The binder covers a largely helical face of a DUF5082 domain-containing protein from Gammaproteobacteria, where aromatic and aliphatic side chains lie among charged ones. The structures here are computed, not measured, so read every effect on binding as a prediction.

Target sequence: MSVPLNINLIIPFKDNKAGRLNLYRKEIEAFKEMLGQRVEELKEELVSLFGENFELTLAARSDGNSRKYYWRFKSSKRDRKYNRLHADSIVEYLRVFDDERKLRLKETEEELIYINANLKLIKGMLDSIDQAVDEKAELRSAII

The starting design is a 74-residue helical minibinder: SEDELEIYIILFLGAVRAMEALGASHHFLEAMKLGMKFQEQRKELVEKKGITDPDEVEAEVNKRMDEFVSKYKN

Predicted starting complex, target first:
Amino acid sequence: MSVPLNINLIIPFKDNKAGRLNLYRKEIEAFKEMLGQRVEELKEELVSLFGENFELTLAARSDGNSRKYYWRFKSSKRDRKYNRLHADSIVEYLRVFDDERKLRLKETEEELIYINANLKLIKGMLDSIDQAVDEKAELRSAII
Amino acid sequence: SEDELEIYIILFLGAVRAMEALGASHHFLEAMKLGMKFQEQRKELVEKKGITDPDEVEAEVNKRMDEFVSKYKN
């Protein structure tokens, strides 16, 4: 169930904490999806600025709660790796582009750096919430 | 500790709250930078000022969020 973020629901853990952790988890997941939507907007901006023949795009690597975005060539004939903007293959590809376009790519990379930093914080929080929820469920099931 | 986890989440969600209040992608980079600063804020509040009560942390987060939002609405 998707629930809009509601920051007024930030409440201490002490009462009914398993339910609150699940609510926090939903809020954090909504932010994670907002970051993904921003990356989709950045991809659209690249097409608008450079045209459909521009060979670079942005792509995610994901595993569990982890997600990280990189540059990637659309064609496997060049380089199949997930790259940072400064990778040798990308620098070579960009040699023919003017400085204004290169500046726009650097600005996109800066935004991607911050998106990825936030995704790393999100992973840590989701993992910690998942562990806390599991430990509380184990306690409730314990014969004591 | 559960208080440490809760303080961590409260600080992060303060940054998310600021982004929600602004409602515009034009400020997205600045809001993400705020999210990156929450660990520095935690160190400041807890380690330097000795504020360890989650309720006091939440009050300070609300104040900083309001200041941040005010900066970009004017």
């Amino acid at each position: 169930m998707s629930v809009p973020l509601n920051i007024n629901l930030i409440i201490p853990f002490k009462d009914n904490k398993a339910g609150r952790l699940n609510l926090y988890r939903k809020e954090i997941e909504a932010f994670k999806e907002m970051l993904g939507q921003r990356v989709e907007e950045l991809k659209e901006e690249l097409v608008s600025l450079f045209g459909e023949n521009f060979e670079l795009t942005l792509a995610a690597r994901s595993d569990g709660n982890s997600r990280k975005y990189y540059w990637r060539f659309k064609s496997s004939k060049r380089d199949r790796k997930y790259n940072r903007l400064h990778a040798d293959s990308i620098v070579e590809y960009l040699r023919v582009f003017d400085d204004e376009r290169k500046l726009r790519l650097k600005e996109t990379e800066e935004e991607l750096i911050y998106i990825n930093a936030n995704l790393k914080l999100i992973k840590g929080m989701l993992d910690s919430i998942d562990q806390a929820v599991d430990e509380k469920a184990e306690l409730r099931s314990a014969i004591i | 500790s559960e208080d440490e986890l809760e303080i961590y989440i409260i600080l992060f969600l303060g940054a998310v709250r600021a982004m929600e209040a602004l409602g515009a992608s034009h400020h997205f980079l600045e809001a993400m930078k705020l999210g990156m600063k929450f660990q520095e804020q935690r160190k400041e509040l807890v380690e330097k000022k000795g504020i360890t009560d989650p309720d006091e942390v939440e009050a300070e987060v609300n104040k900083r969020m309001d200041e941040f939002v005010s900066k970009y609405k004017n």

It has no well-defined pose on the target. Each mutant is compared with the reference, meaning the best design so far, and mutations are always in the binder.

E20N, in helix 1, neither helps nor hurts predicted binding. The shorter, neutral N20 only grazes target M34, and there is no reliable earlier pose to compare it with. The starting design remains the reference.

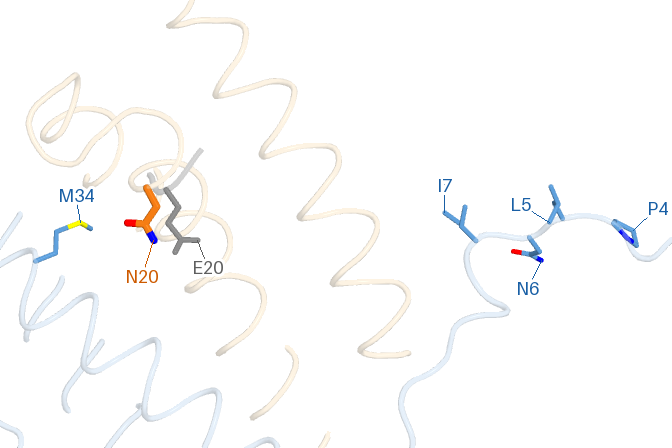
E20N with target P4, L5 and M34; close-ups show the old side chain in gray, the new one in orange and target residues in blue. These views use one predicted model apiece and draw its polar contacts as dashes; the text follows the consensus of the predictions, so the two can differ.

Swapped into the reference, L13I in helix 1 impairs modeled binding. Neither version settles on the target, so contacts can't explain this. Isoleucine's β-branch suits a helix less well than leucine does, which may contribute.

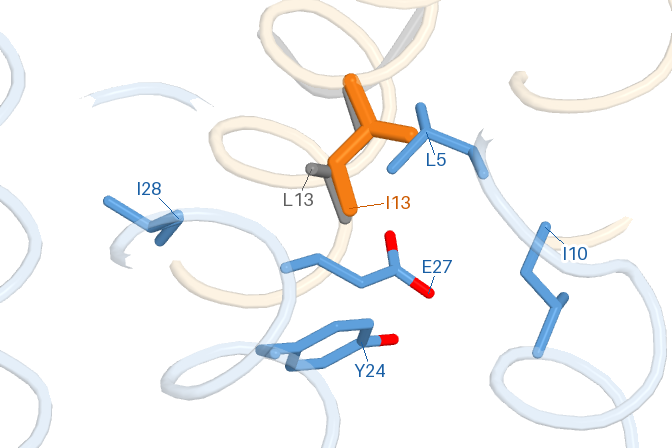
L13I with target Y24, E27 and I28.

The L13R mutant is predicted to bind less avidly than the reference. A long, charged side chain replaces a hydrophobic one, again with no dependable pose. With both replacements losing, the position seems to prefer leucine's particular shape and character.

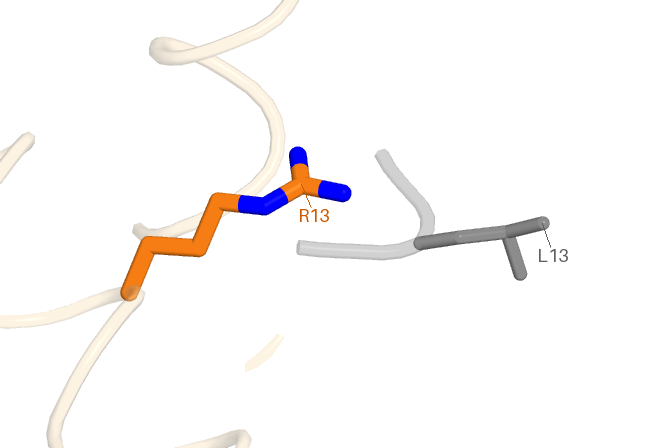
L13R, with the old binder laid onto the new pose and no target residue close enough to draw.

Y72N, near the end of helix 3, helps predicted binding and becomes the reference. The binder now has a defined pose, yet N72 makes no persistent contact with the target. Any benefit from trading the aromatic ring for a small amide is presumably indirect.

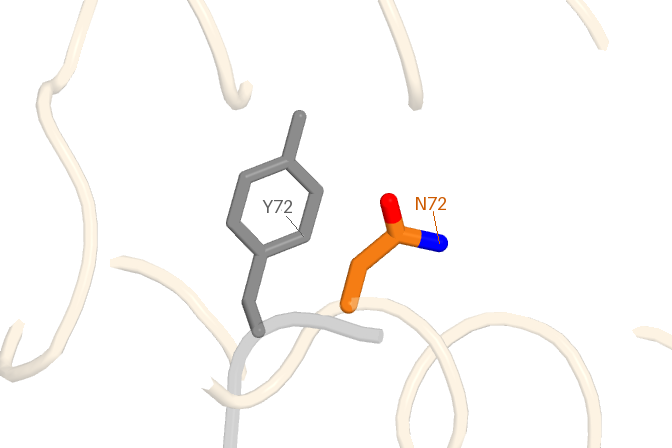
Y72N, with no target residue close enough to draw.

Putting E20W into this reference severely impairs computed binding. E20 lies against target M34, whereas with tryptophan the binder has no reliable pose. A rigid indole may be too bulky for a spot that accommodates a flexible, polar chain.

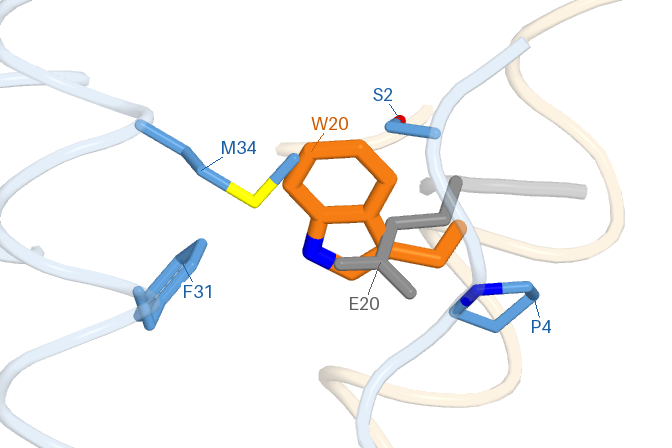
E20W with target P4, F31 and M34.

The M36D mutant is expected to bind far less avidly than the reference. M36, in helix 2, rests on target Y114 and A117, and the pose becomes uncertain without it. Aspartate is short and charged, so it probably can't cover that nonpolar surface.

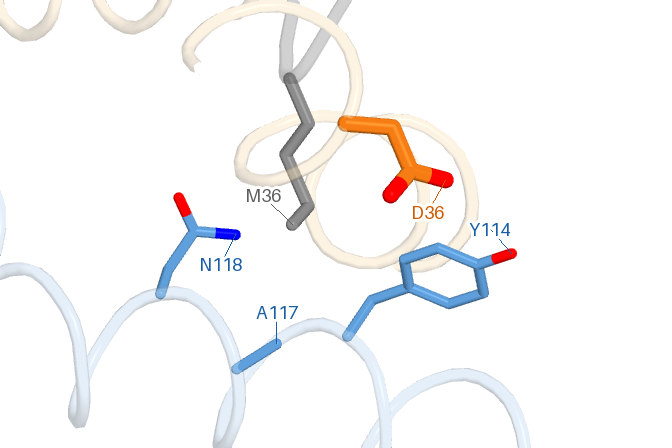
M36D laid onto the earlier design's pose, with target Y114, A117 and N118.

V16E, in helix 1, badly hurts predicted binding. V16 packs against target F31, while the glutamate version finds no settled pose. The likely problem is the cost of stripping water from a carboxylate to press it against a phenyl ring.

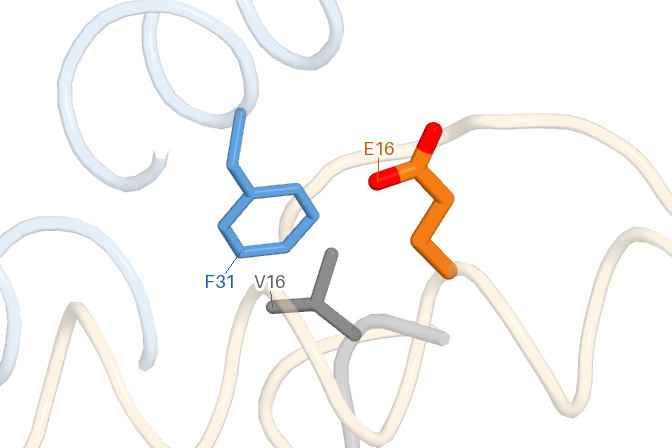
V16E laid onto the earlier design's pose, with target F31.

Added to the reference, G23L in helix 1 boosts modeled binding and is carried forward. Glycine makes no lasting contact, but leucine reaches target M34. Binder M32 also gains packing on target L35 and R38 and a backbone hydrogen bond to N118, while binder K33 loses its salt bridge to target E110. The added nonpolar contact may help, as may leucine's greater preference for a helix.

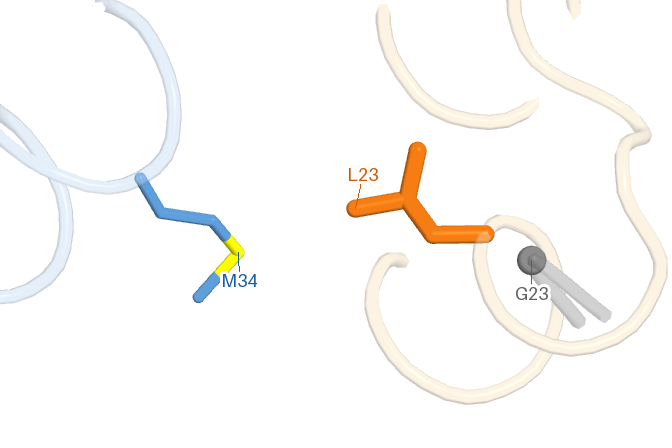
G23L with target M34.

The Y8F/D55S double mutant is predicted to bind about as well as the reference, so it isn't kept. In helix 1, either ring at position 8 lies on target M125. In helix 3, serine gives up D55's packing and salt bridge with target K14, and elsewhere binder L13 picks up target L9. The mutations could each be neutral or could cancel out.

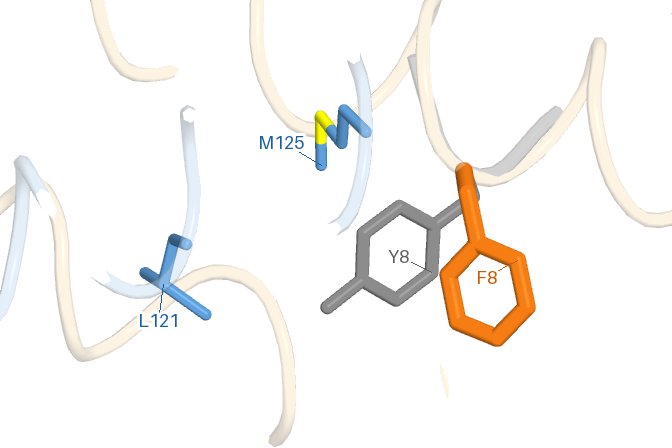
Y8F with target L121 and M125.

N62T, in helix 3, makes no real difference to predicted binding, and the reference stays. N62 hydrogen-bonds to target N8, whereas threonine just brushes target L9. That hydrogen bond seems to be worth little, as is common where water can substitute.

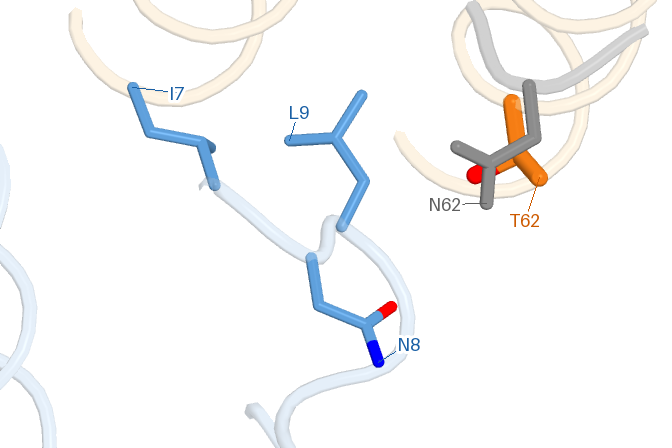
N62T with target I7, N8 and L9.

Introducing F12H in helix 1 sharply impairs computed binding. F12 nestles among target F31, L121, I122 and M125, and with histidine no dependable pose remains. Imidazole is aromatic too, but it is smaller and its nitrogens need polar partners, which this hydrophobic patch is unlikely to supply.

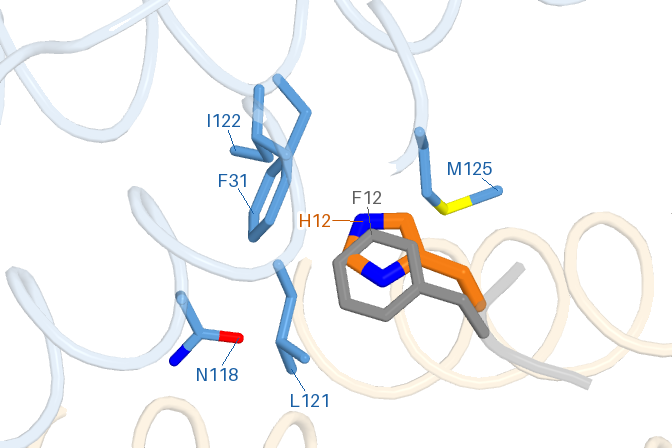
F12H with target F31, L121, I122 and M125.

The L29V mutant is expected to bind less avidly than the reference. Both residues touch target E110, E111 and Y114 from helix 2. Binder F28 gains target E111, while binder M32 loses target R38. The shorter, β-branched valine may fit less snugly or weaken the helix, even with the same neighbors.

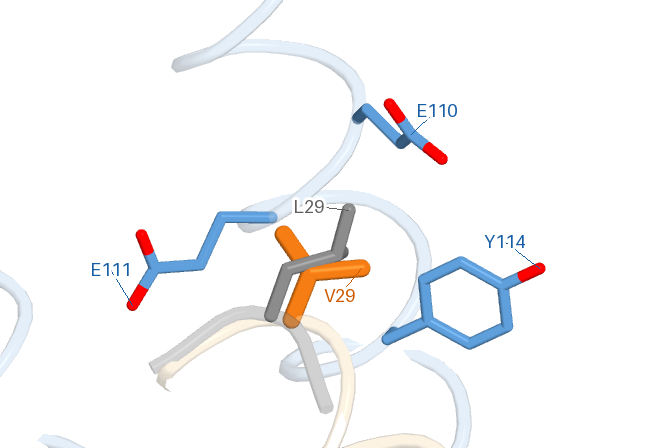
L29V with target E110, E111 and Y114.

E20K helps predicted binding, giving a new reference. Lysine keeps the packing on target M34 but drops glutamate's hydrogen bond to the backbone of target L5, and binder I10 now meets target Y24. Lysine's methylenes can plausibly lie along the methionine while its charge stays in water, though the contacts don't show why it beats glutamate.

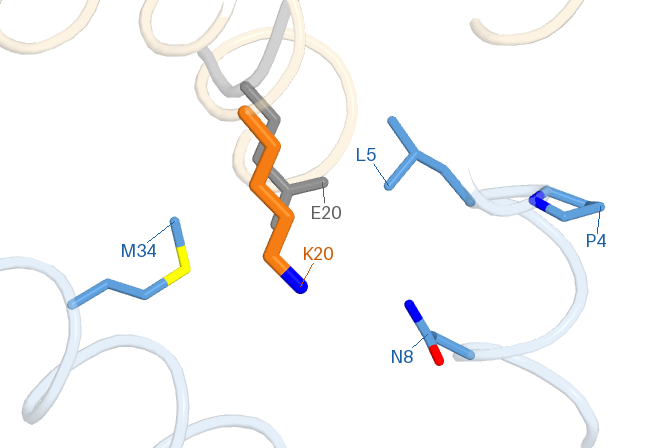
E20K with target L5, N8 and M34.

Swapped into helix 2, K33R impairs modeled binding. Arginine keeps lysine's packing on target Y114 and adds a salt bridge to target E110, but binder I10 loses target Y24. An exposed ion pair may be too weak to offset a poorer fit elsewhere.

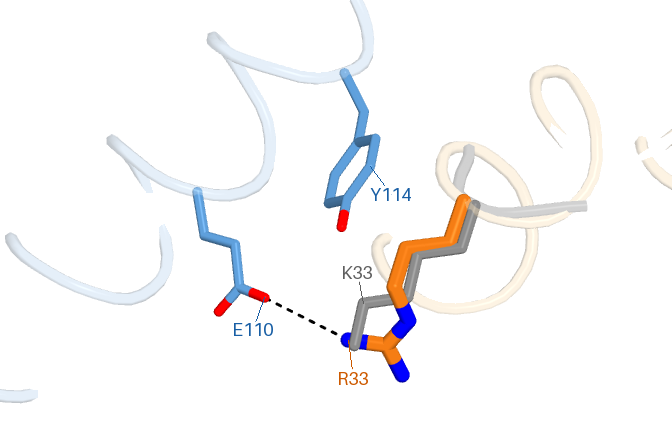
K33R with target E110 and Y114.

The K20I mutant is predicted to bind much less avidly than the reference. K20's contact with target M34 gives way to an uncertain pose. Since tryptophan also does badly here, while asparagine is neutral in the starting design, I read this position as preferring a polar tip to a bulky hydrophobe.

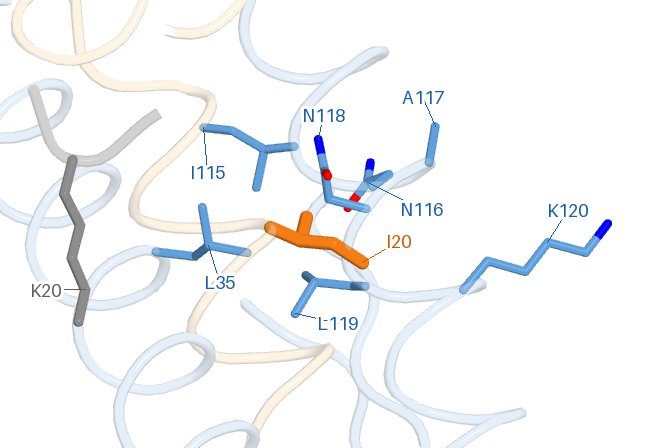
K20I laid onto the earlier design's pose, with target L35, I115 and N118.

F28H, in helix 2, leaves predicted binding about where it is and isn't adopted. Histidine packs on target R38 as phenylalanine does and adds a hydrogen bond to it. Binder L23 regains target M34, while binder I10 loses target Y24. The same swap is costly at position 12, but here the ring has a polar partner, which may explain the tolerance.

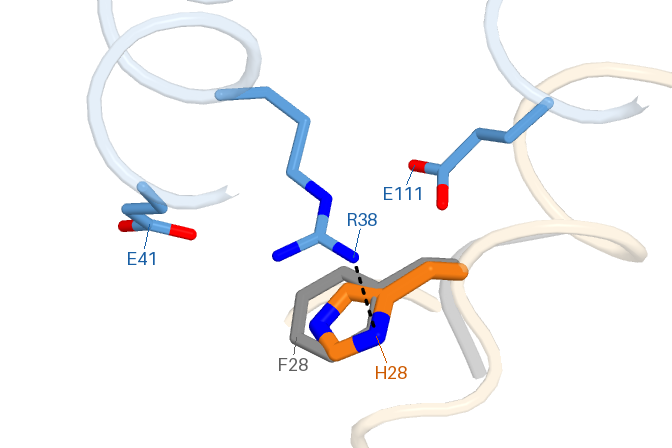
F28H with target R38, E41 and E111.

In the reference, L5N near the start of helix 1 greatly impairs computed binding. Leucine packs on target S128, which asparagine hardly reaches. Binder E2 switches its salt bridge from target K136 to K17, and binder I10 and M36 lose target Y24 and N118, respectively. Binder F12 and L13 gain target L121 and Y24, apparently without compensating. Leucine may help seat this end of the helix.

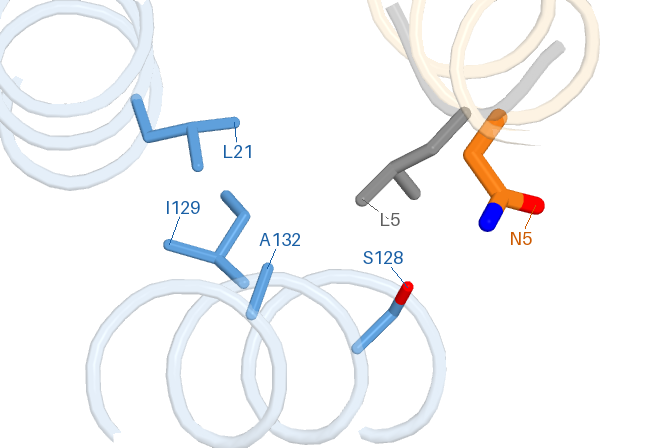
L5N with target L21, S128, I129 and A132.

The M32S mutant is expected to bind far more weakly than the reference. From helix 2, M32 touches target L35, R38, Y114 and I115, with a backbone hydrogen bond to N118. Serine keeps only Y114. Binder F12, L13 and L23 gain target L121, Y24 and M34, respectively, but this probably can't make up for the space a long nonpolar side chain leaves behind.

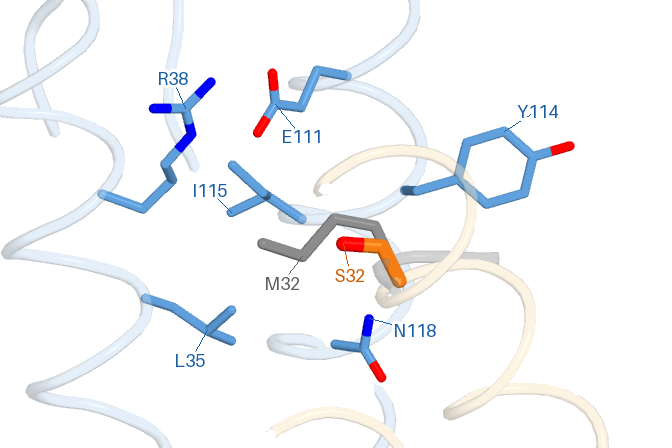
M32S with target L35, R38, Y114, I115 and N118.

Y8F together with R42M helps predicted binding, and both are kept. F8 lies on target M125 as tyrosine does, and position 42, in helix 2, has no lasting target contact either way. The pose shifts: binder F12 gains target L121 and binder F28 gains target M34 and L35, while binder M32 loses target L35, R38 and its hydrogen bond to N118. Better packing of those phenylalanines may explain the gain, but neither mutation is tested alone, so neither gets the credit.

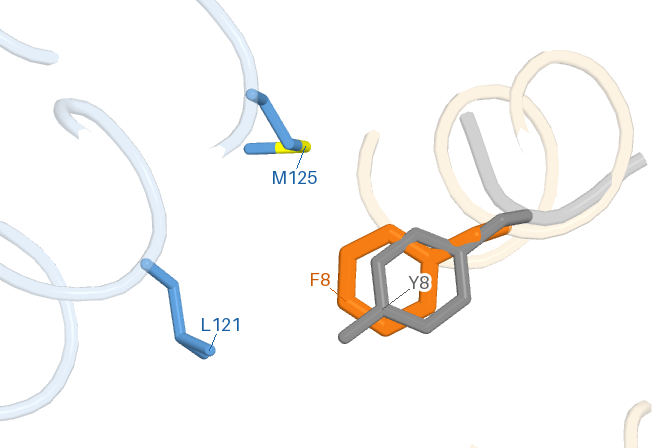
Y8F with target L121 and M125.

That mutant is the best overall, carrying Y8F, E20K, G23L, R42M and Y72N: SEDELEIFIILFLGAVRAMKALLASHHFLEAMKLGMKFQEQMKELVEKKGITDPDEVEAEVNKRMDEFVSKNKN

It has a well-defined modeled interface and is predicted to bind far better than the starting design.

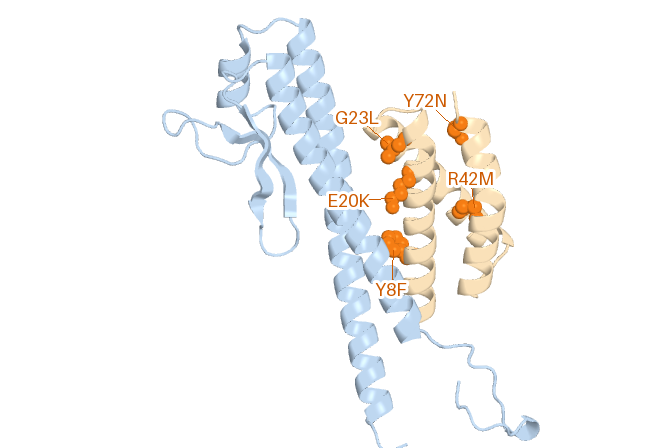
The final complex, with the target pale blue, the binder pale orange and side chains that differ from the start as orange spheres.

For this target, the predictions favor a hydrophobic center supplied by helices 1 and 2. On helix 1, that means F12 against target F31, L121, I122 and M125, a nonpolar V16 on target F31, and leucines at 5 and 13, facing target S128 and target Y24/E27, respectively. Binder F8, I9 and I10 extend the packing over target M125, I129 and Y24. On helix 2, the predictions favor the long nonpolar L29, M32 and M36 around target Y114. Lysine is the preferred choice at 20, beside target M34, and at 33, beside target E110 and Y114. Position 28 accepts either ring tried, and leucine beats glycine at 23 despite having no steady contact in the final model.

Around that center, binder E2 and D3 pair with target K136 and K17, and binder E6 and D55 with target R20, though an extra salt bridge or hydrogen bond is no guarantee of a predicted gain. The models argue against polar or charged replacements at 5, 12, 13, 16, 32 and 36, β-branched replacements at 13 and 29, and bulky hydrophobes at 20.